# A minibinder against an Asp23/Gls24 protein, edit by edit

Our target is an Asp23/Gls24 family envelope stress response protein from Anaerococcus. The site we are looking at combines its N-terminal strands with parts of the nearby helices.

Here is the target: MAREFKYGSVKIANETIETIAKTAAEEINGVVELEELDSKELKKASNISVFEGFVTIDLNLVLRADVNVRKTIKHVQENVKRQVETMTGLLVKRVNVQVNSLKI

And here is the starting binder, 64 residues long: SNNLPFRFYVYLKGAEEPIIEGEWYRDKDGNYKLMLKRPGKEPEIYTFPSPQDAIDKAIEIAEQ

A model of the two together, with the target as the first chain:
């Protein structure tokens, strides 16, 4: 991830962005935890990709069974985008949320 | 997570290696610190309230 200035650029480490996103998602009422999807390739509950100066964030969540799933996902997407953009100055194109399971 | 640092790197145009490595973090007392590392120099520590301020300082130093 790069912020450009007159003589060069600033690259923010991906693990920084992942930590902000994880914390922001976990702040939302109804989010139990982030869950790893691909243990063979990466042992992460999230993935960060950058294309043409935009950040795309992929999250895998476990939600409580008693929440409105669509509304909770929307709140996660909004807060993750806000927190990442506020803290890093990067532009977030999309926050993709996959809900793998619900907890009773 | 715990207090994982906010880590960033500053590159001049065409450089393969960063000229500044920055780590912005919150210490035990709740104060926000920036550690800047430059080749051939001792690490420098600054106090900032936000990561944007830390990045701005690193850019200012890089423009010198």

The binder's first strand pairs with the target strand around Ser9 and Lys11, while its helix faces target Arg3, Phe5 and Met87. Every structure and binding outcome here comes from computation, with nothing measured. Each step edits the best design so far, and edits are dropped unless I say they stay.

## The binder's strand and helix

We begin with F6M, P51V and E63M. Binder Phe6 rests against target Ile12, Thr16 and Thr88, Pro51 grazes target Met87, and Glu63 lies against target Phe5 and Tyr7. If these edits were made, the prediction is that binding would be compromised.

Met6 keeps target Thr16 but trades Ile12 and Thr88 for Ile20 and Met87. Val51 meets target Met87, and Met63 keeps its predecessor's partners. Elsewhere, binder Gln52 and Ala62 lose contacts. The missing ring may matter, but we cannot separate the edits.

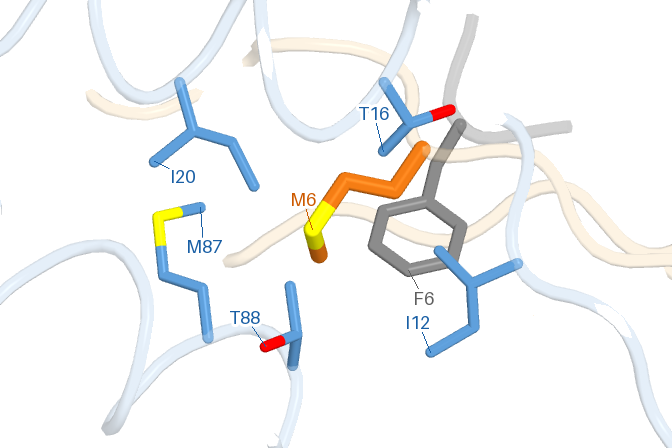
F6M, with the old side chain gray, the new one orange, and target Ile12, Thr16, Ile20, Met87 and Thr88 blue. The close-ups each come from a single predicted structure, whose polar contacts are dashed; the text follows the consensus of the predictions, so the two can differ.

Now consider R7E with I59F. Binder Arg7 makes backbone hydrogen bonds with target Ala13 and Thr16, and Ile59 touches target Phe5 and Val10. This pair worsens predicted binding severely. The binder cannot be placed reliably, so there are no new contacts to read. The reversed charge or the added bulk could be responsible.

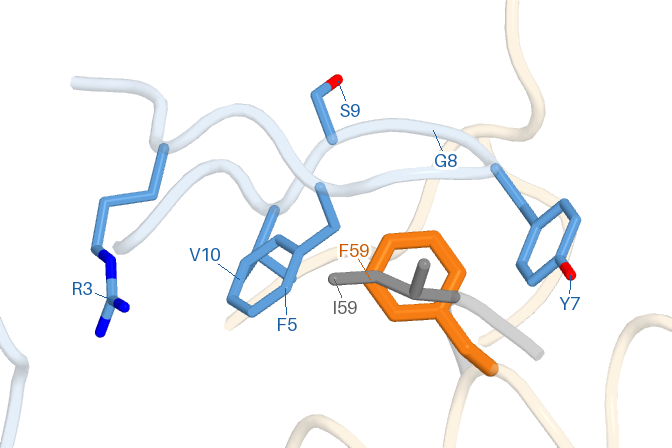
I59F among target residues including Phe5, Tyr7 and Val10.

Next come Q52P and E63Y. Binder Gln52 hydrogen-bonds to the backbone of target Met87, while Glu63 leans on target Phe5 and Tyr7. One would expect this variant to bind more weakly than the best design so far. Pro52 holds no steady contact, Tyr63 only brushes the two rings, and binder Lys13 and Ala62 also lose contacts. Proline has no amide side chain to offer, which plausibly contributes.

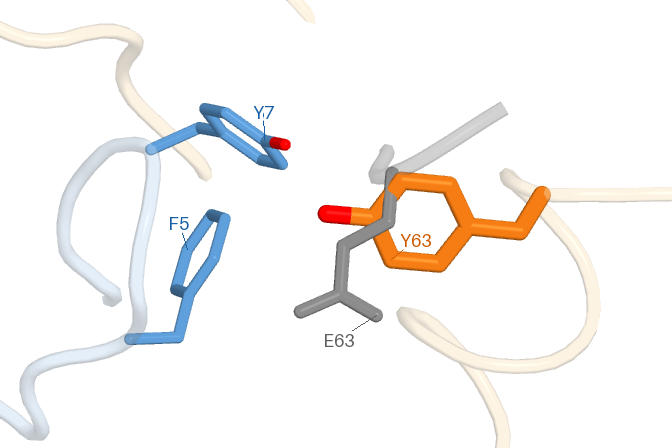
E63Y beside target Phe5 and Tyr7, with the old binder overlaid on the new pose.

Q52Y alone replaces that same partner of target Met87. Predicted affinity for the target: worsened. Tyr52 settles against target Thr86 without the hydrogen bond. Binder Trp24 reaches target Met87, but Phe6 leaves target Ile12. Both substitutions suggest that glutamine's bond is worth keeping.

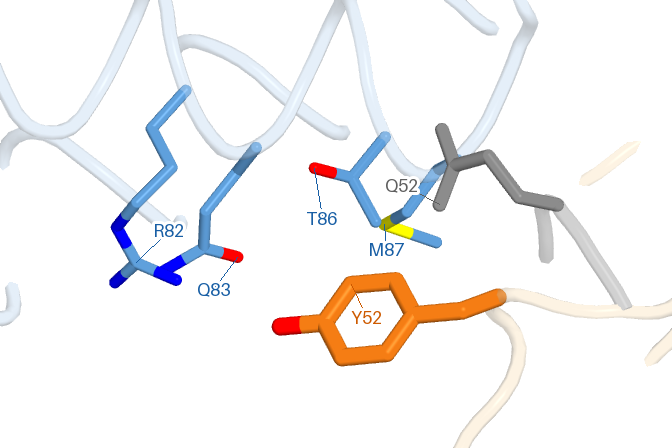
Q52Y near target Thr86 and Met87, with the old binder overlaid on the new pose.

## The target's turn and the paired strands

K13L changes the loop just after the binder's first strand. Lys13 lies against target Tyr7, pairs with its backbone, and hydrogen-bonds to the backbone of target Lys6. In silico, the variant's affinity improves, and we carry K13L forward.

Leu13 gives up the bond to target Lys6, keeps both interactions with Tyr7, and now covers Gly8. Glycine leaves its backbone exposed, so a nonpolar side chain may fit closely over this turn.

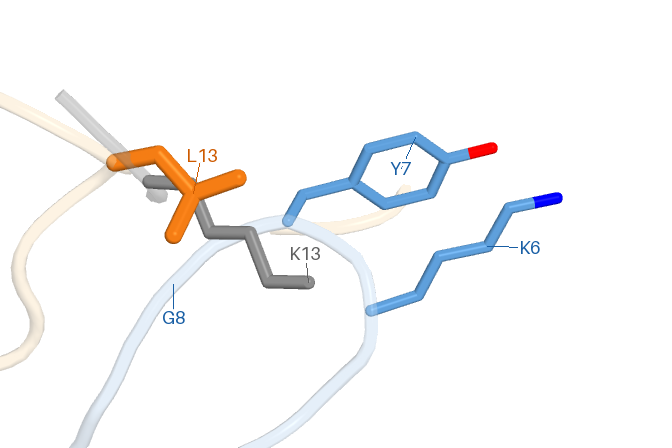
K13L beside target Lys6, Tyr7 and Gly8.

Binder Leu12 and Leu13 both touch target Tyr7, and the next step applies L12F and L13H. Together they are predicted to be detrimental to binding. Phe12 still meets target Tyr7, and His13 keeps leucine's contacts while adding hydrogen bonds to the target backbone at Lys6 and Gly8. The contacts don't explain the decline, and they show why extra hydrogen bonds are no guarantee.

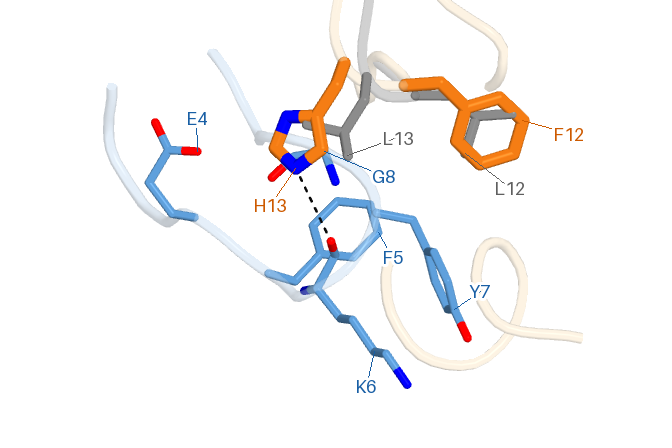
L12F and L13H alongside the target from Glu4 to Gly8.

Take Y9W and I55F. Binder Tyr9 pairs with target Lys11 and touches Ala13, while binder Ile55 sits on target Val10. With these edits, modelled binding would be badly compromised. Trp9 adds packing against target Lys11, and Phe55 reaches target Ile12 and Thr88. Binder Phe6 loses those very partners and shifts to target Thr19, which binder Leu4 leaves. Perhaps the larger residue at 55 crowds Phe6 out.

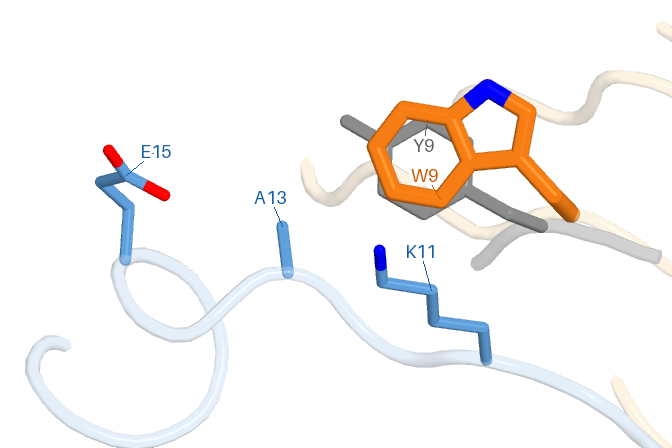
Y9W near target Lys11, Ala13 and Glu15.

## Target Arg3 and the patch around Ile12

Consider D56P, at a binder aspartate that forms a salt bridge with target Arg3. It worsens computed binding greatly. Pro56 has no lasting target contact, and binder Phe6 again slips from target Ile12 and Thr88 toward Thr19. The lost charge pair is a likely cause, and proline may also distort the helix.

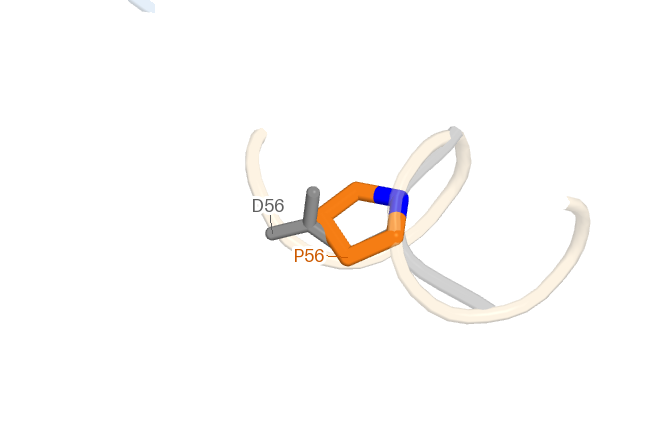
D56P, with the old binder overlaid on the new pose and no target residue close enough to draw.

F6K, V10A and D56Y arrive together. They replace the binder's ring against target Ile12, its valine against target Phe5, and its aspartate opposite target Arg3. One would expect this variant to bind far more weakly. No dependable pose emerges. A charge in a largely nonpolar patch, a smaller packing group and a missing salt bridge are all plausible causes.

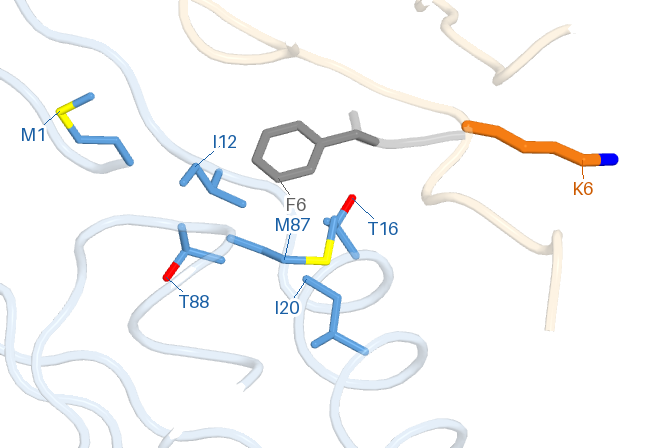
F6K near target Ile12, Thr16 and Thr88, with the variant overlaid on the earlier design's pose.

F6W changes only the ring that meets target Ile12, Thr16 and Thr88. Predicted affinity: much worse. Again the binder's position is uncertain. Tryptophan is also aromatic and hydrophobic, so size or shape is the likely problem.

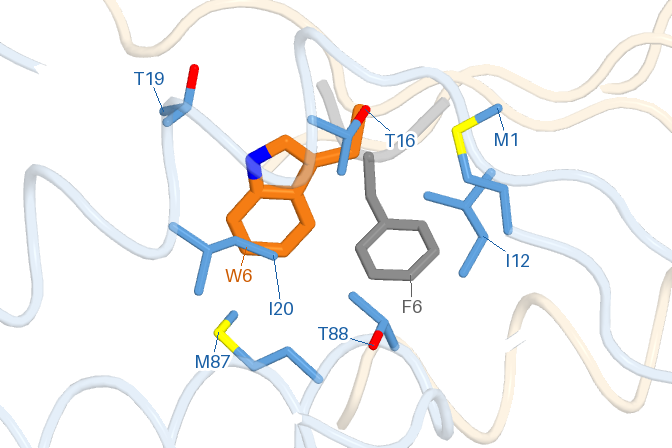
F6W among target residues including Ile12, Thr16, Ile20 and Thr88.

## The ends of the binder's strand and the face of its helix

Now we have R7Q and L13W. In the best design so far, Arg7 has a salt bridge to target Glu15 besides its backbone bonds, and Leu13 covers target Tyr7 and Gly8. In silico, affinity improves, and both edits stay.

Gln7 keeps the backbone bonds but loses the bridge. Trp13 spreads across target Glu4, Tyr7, Gly8 and Ser9, keeps the backbone pairing and restores the bond to Lys6. Elsewhere, binder Asn3 gains target Ile20 as Leu4 leaves target Thr19. The broad ring seems well suited to the turn, although this step does not isolate it.

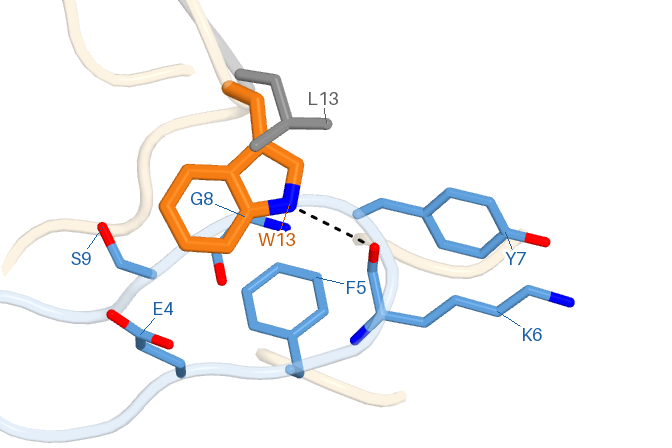
L13W alongside the target from Glu4 to Ser9.

D56W returns us to the binder's salt bridge with target Arg3. The edit is predicted to be highly detrimental to binding. Trp56 only skims that arginine, while binder Asn3 and Gln52 lose their contacts. Two very different uncharged replacements have now fared poorly on their own, which points to the negative charge.

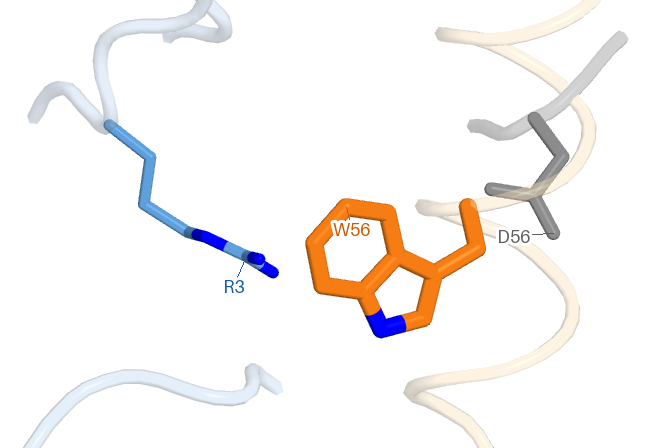
D56W beside target Arg3.

The next step combines P5V, Q7R and I59V. Binder Pro5 scarcely reaches target Thr16, Gln7 makes backbone bonds with target Ala13 and Thr16, and Ile59 contacts target Arg3, Phe5 and Val10. If these edits were made, binding would be expected to improve, so all three go forward.

Val5 forms a backbone hydrogen bond with target Thr16, perhaps helped by release from proline's rigid ring. Arg7 recovers the bridge to target Glu15 and rests on Ala13. Val59 keeps only target Phe5, and binder Leu4 now touches target Thr19 and Ile20. Any of these could contribute.

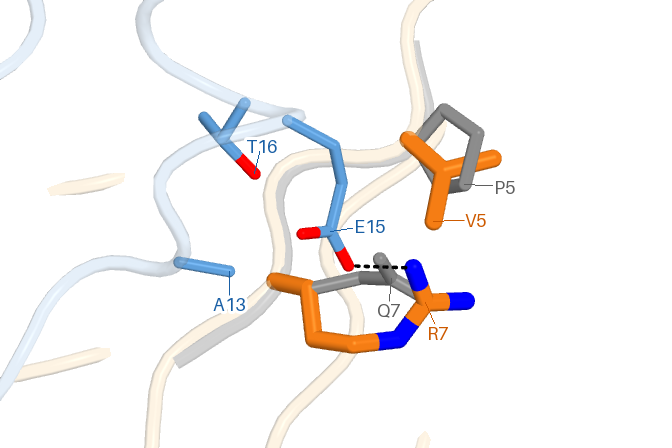
Q7R and P5V near target Ala13, Glu15 and Thr16.

## The aromatic residues along the binder's strand

Consider F8D, where binder Phe8 lies across target Val10 and Ile12. This sharply worsens predicted binding, and the complex has no trustworthy arrangement. Burying a carboxylate against nonpolar side chains is probably too costly.

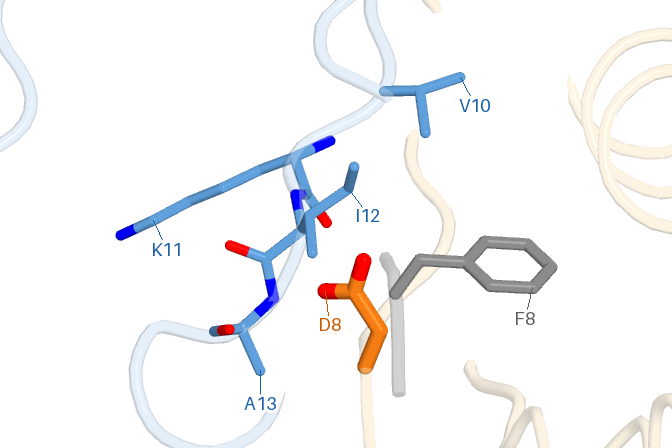
F8D near target Val10 and Ile12, with the variant overlaid on the earlier design's pose.

Y9F and E63T alter the binder's tyrosine beside target Lys11 and Ala13, and its glutamate against target Phe5 and Tyr7. One would expect weaker binding than with the best design so far. Yet Phe9 and Thr63 keep the same partners, so the contacts offer no explanation.

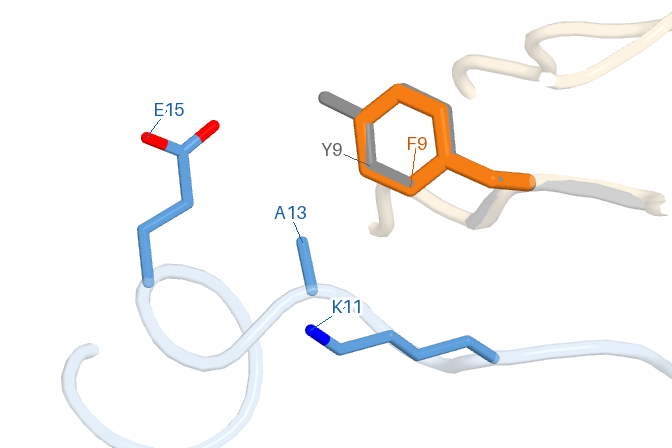
Y9F near target Lys11, Ala13 and Glu15.

With L4M and Y9N, we replace the leucine on target Thr19 and Ile20 and the tyrosine on target Ala13. Computed affinity: worsened. Met4 adds target Met87. Asn9 keeps the strand pairing, but both it and binder Arg7 stop packing against target Ala13. That lost cover may outweigh the methionine's extra reach.

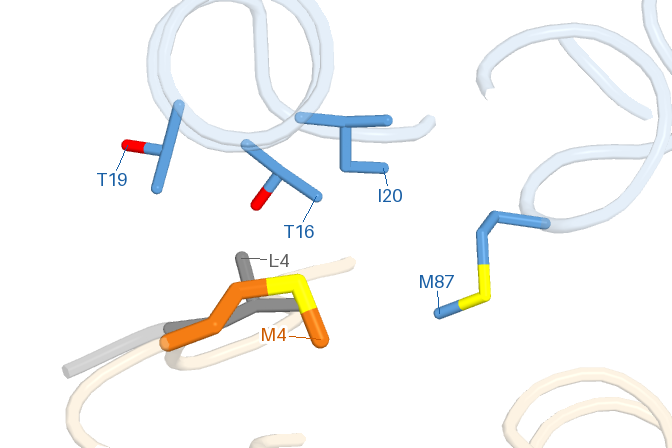
L4M among target Thr16, Thr19, Ile20 and Met87.

F6Y adds a hydroxyl to a binder ring now surrounded by target Ile12, Thr16, Ile20, Met87 and Thr88. In silico, affinity declines. Tyr6 hydrogen-bonds to the backbone of target Met87 but packs only against Ile12 and Thr16, and binder Val5 loses its backbone bond. Accommodating the hydroxyl seems to disturb a close fit.

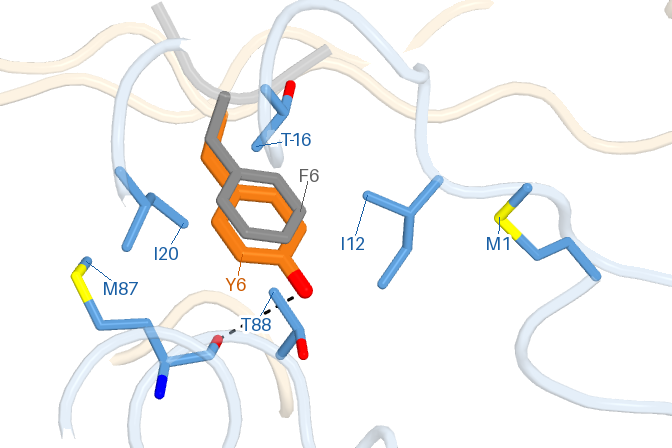
F6Y among target residues including Ile12, Thr16 and Met87.

F8L and E63R replace the binder's ring over target Val10 and Ile12 and its glutamate beside target Phe5 and Tyr7. Applied together, they are predicted to be very detrimental to binding. No reliable pose is found. Leucine may underfill the space, or the reversed charge may be unwelcome, and we cannot tell which.

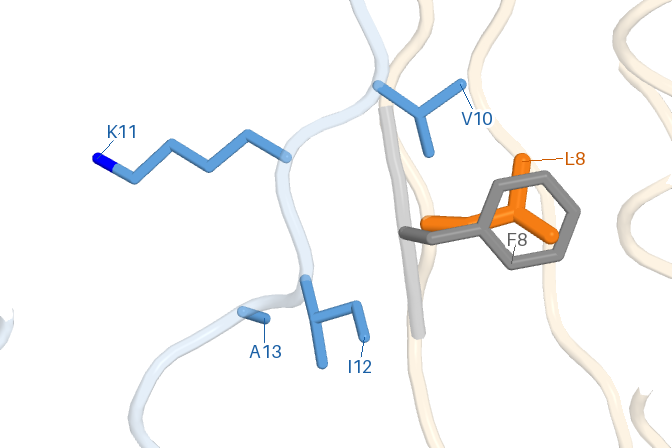
F8L near target Val10 and Ile12, with the variant overlaid on the earlier design's pose.

## The whole interface

The best design overall carries P5V, K13W and I59V, with Arg7 restored. It is predicted to bind far better than the start, and its interface is modelled with confidence.

Here is its sequence: SNNLVFRFYVYLWGAEEPIIEGEWYRDKDGNYKLMLKRPGKEPEIYTFPSPQDAIDKAVEIAEQ

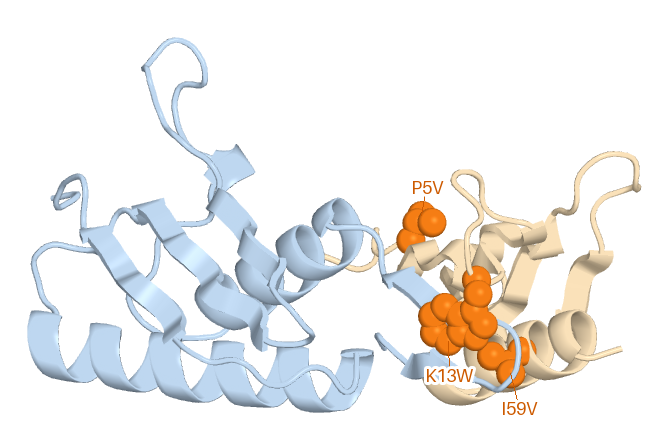
The final complex, with the target pale blue, the binder pale orange and the side chains that differ from the start as orange spheres.

So what does this target want? The predictions favor a binder strand that pairs with the target backbone from Tyr7 to Ala13, with phenylalanines at binder positions 6 and 8 over the hydrophobic surface around target Ile12. They favor a broad, largely nonpolar side chain at binder position 13 to cover the turn. On the binder's helix, they favor Asp56 opposite target Arg3 and Gln52 bonding to target Met87. Binder Val5, Arg7 and Val59 are supported only as a group, and Tyr9 and Glu63 look worth keeping, though neither is changed alone.

The predictions argue against a larger or more polar residue at binder position 6, a negative charge at 8, and losing the acid at 56. More tentatively, they discourage new prolines in the helix and bulky rings at 55 or 59.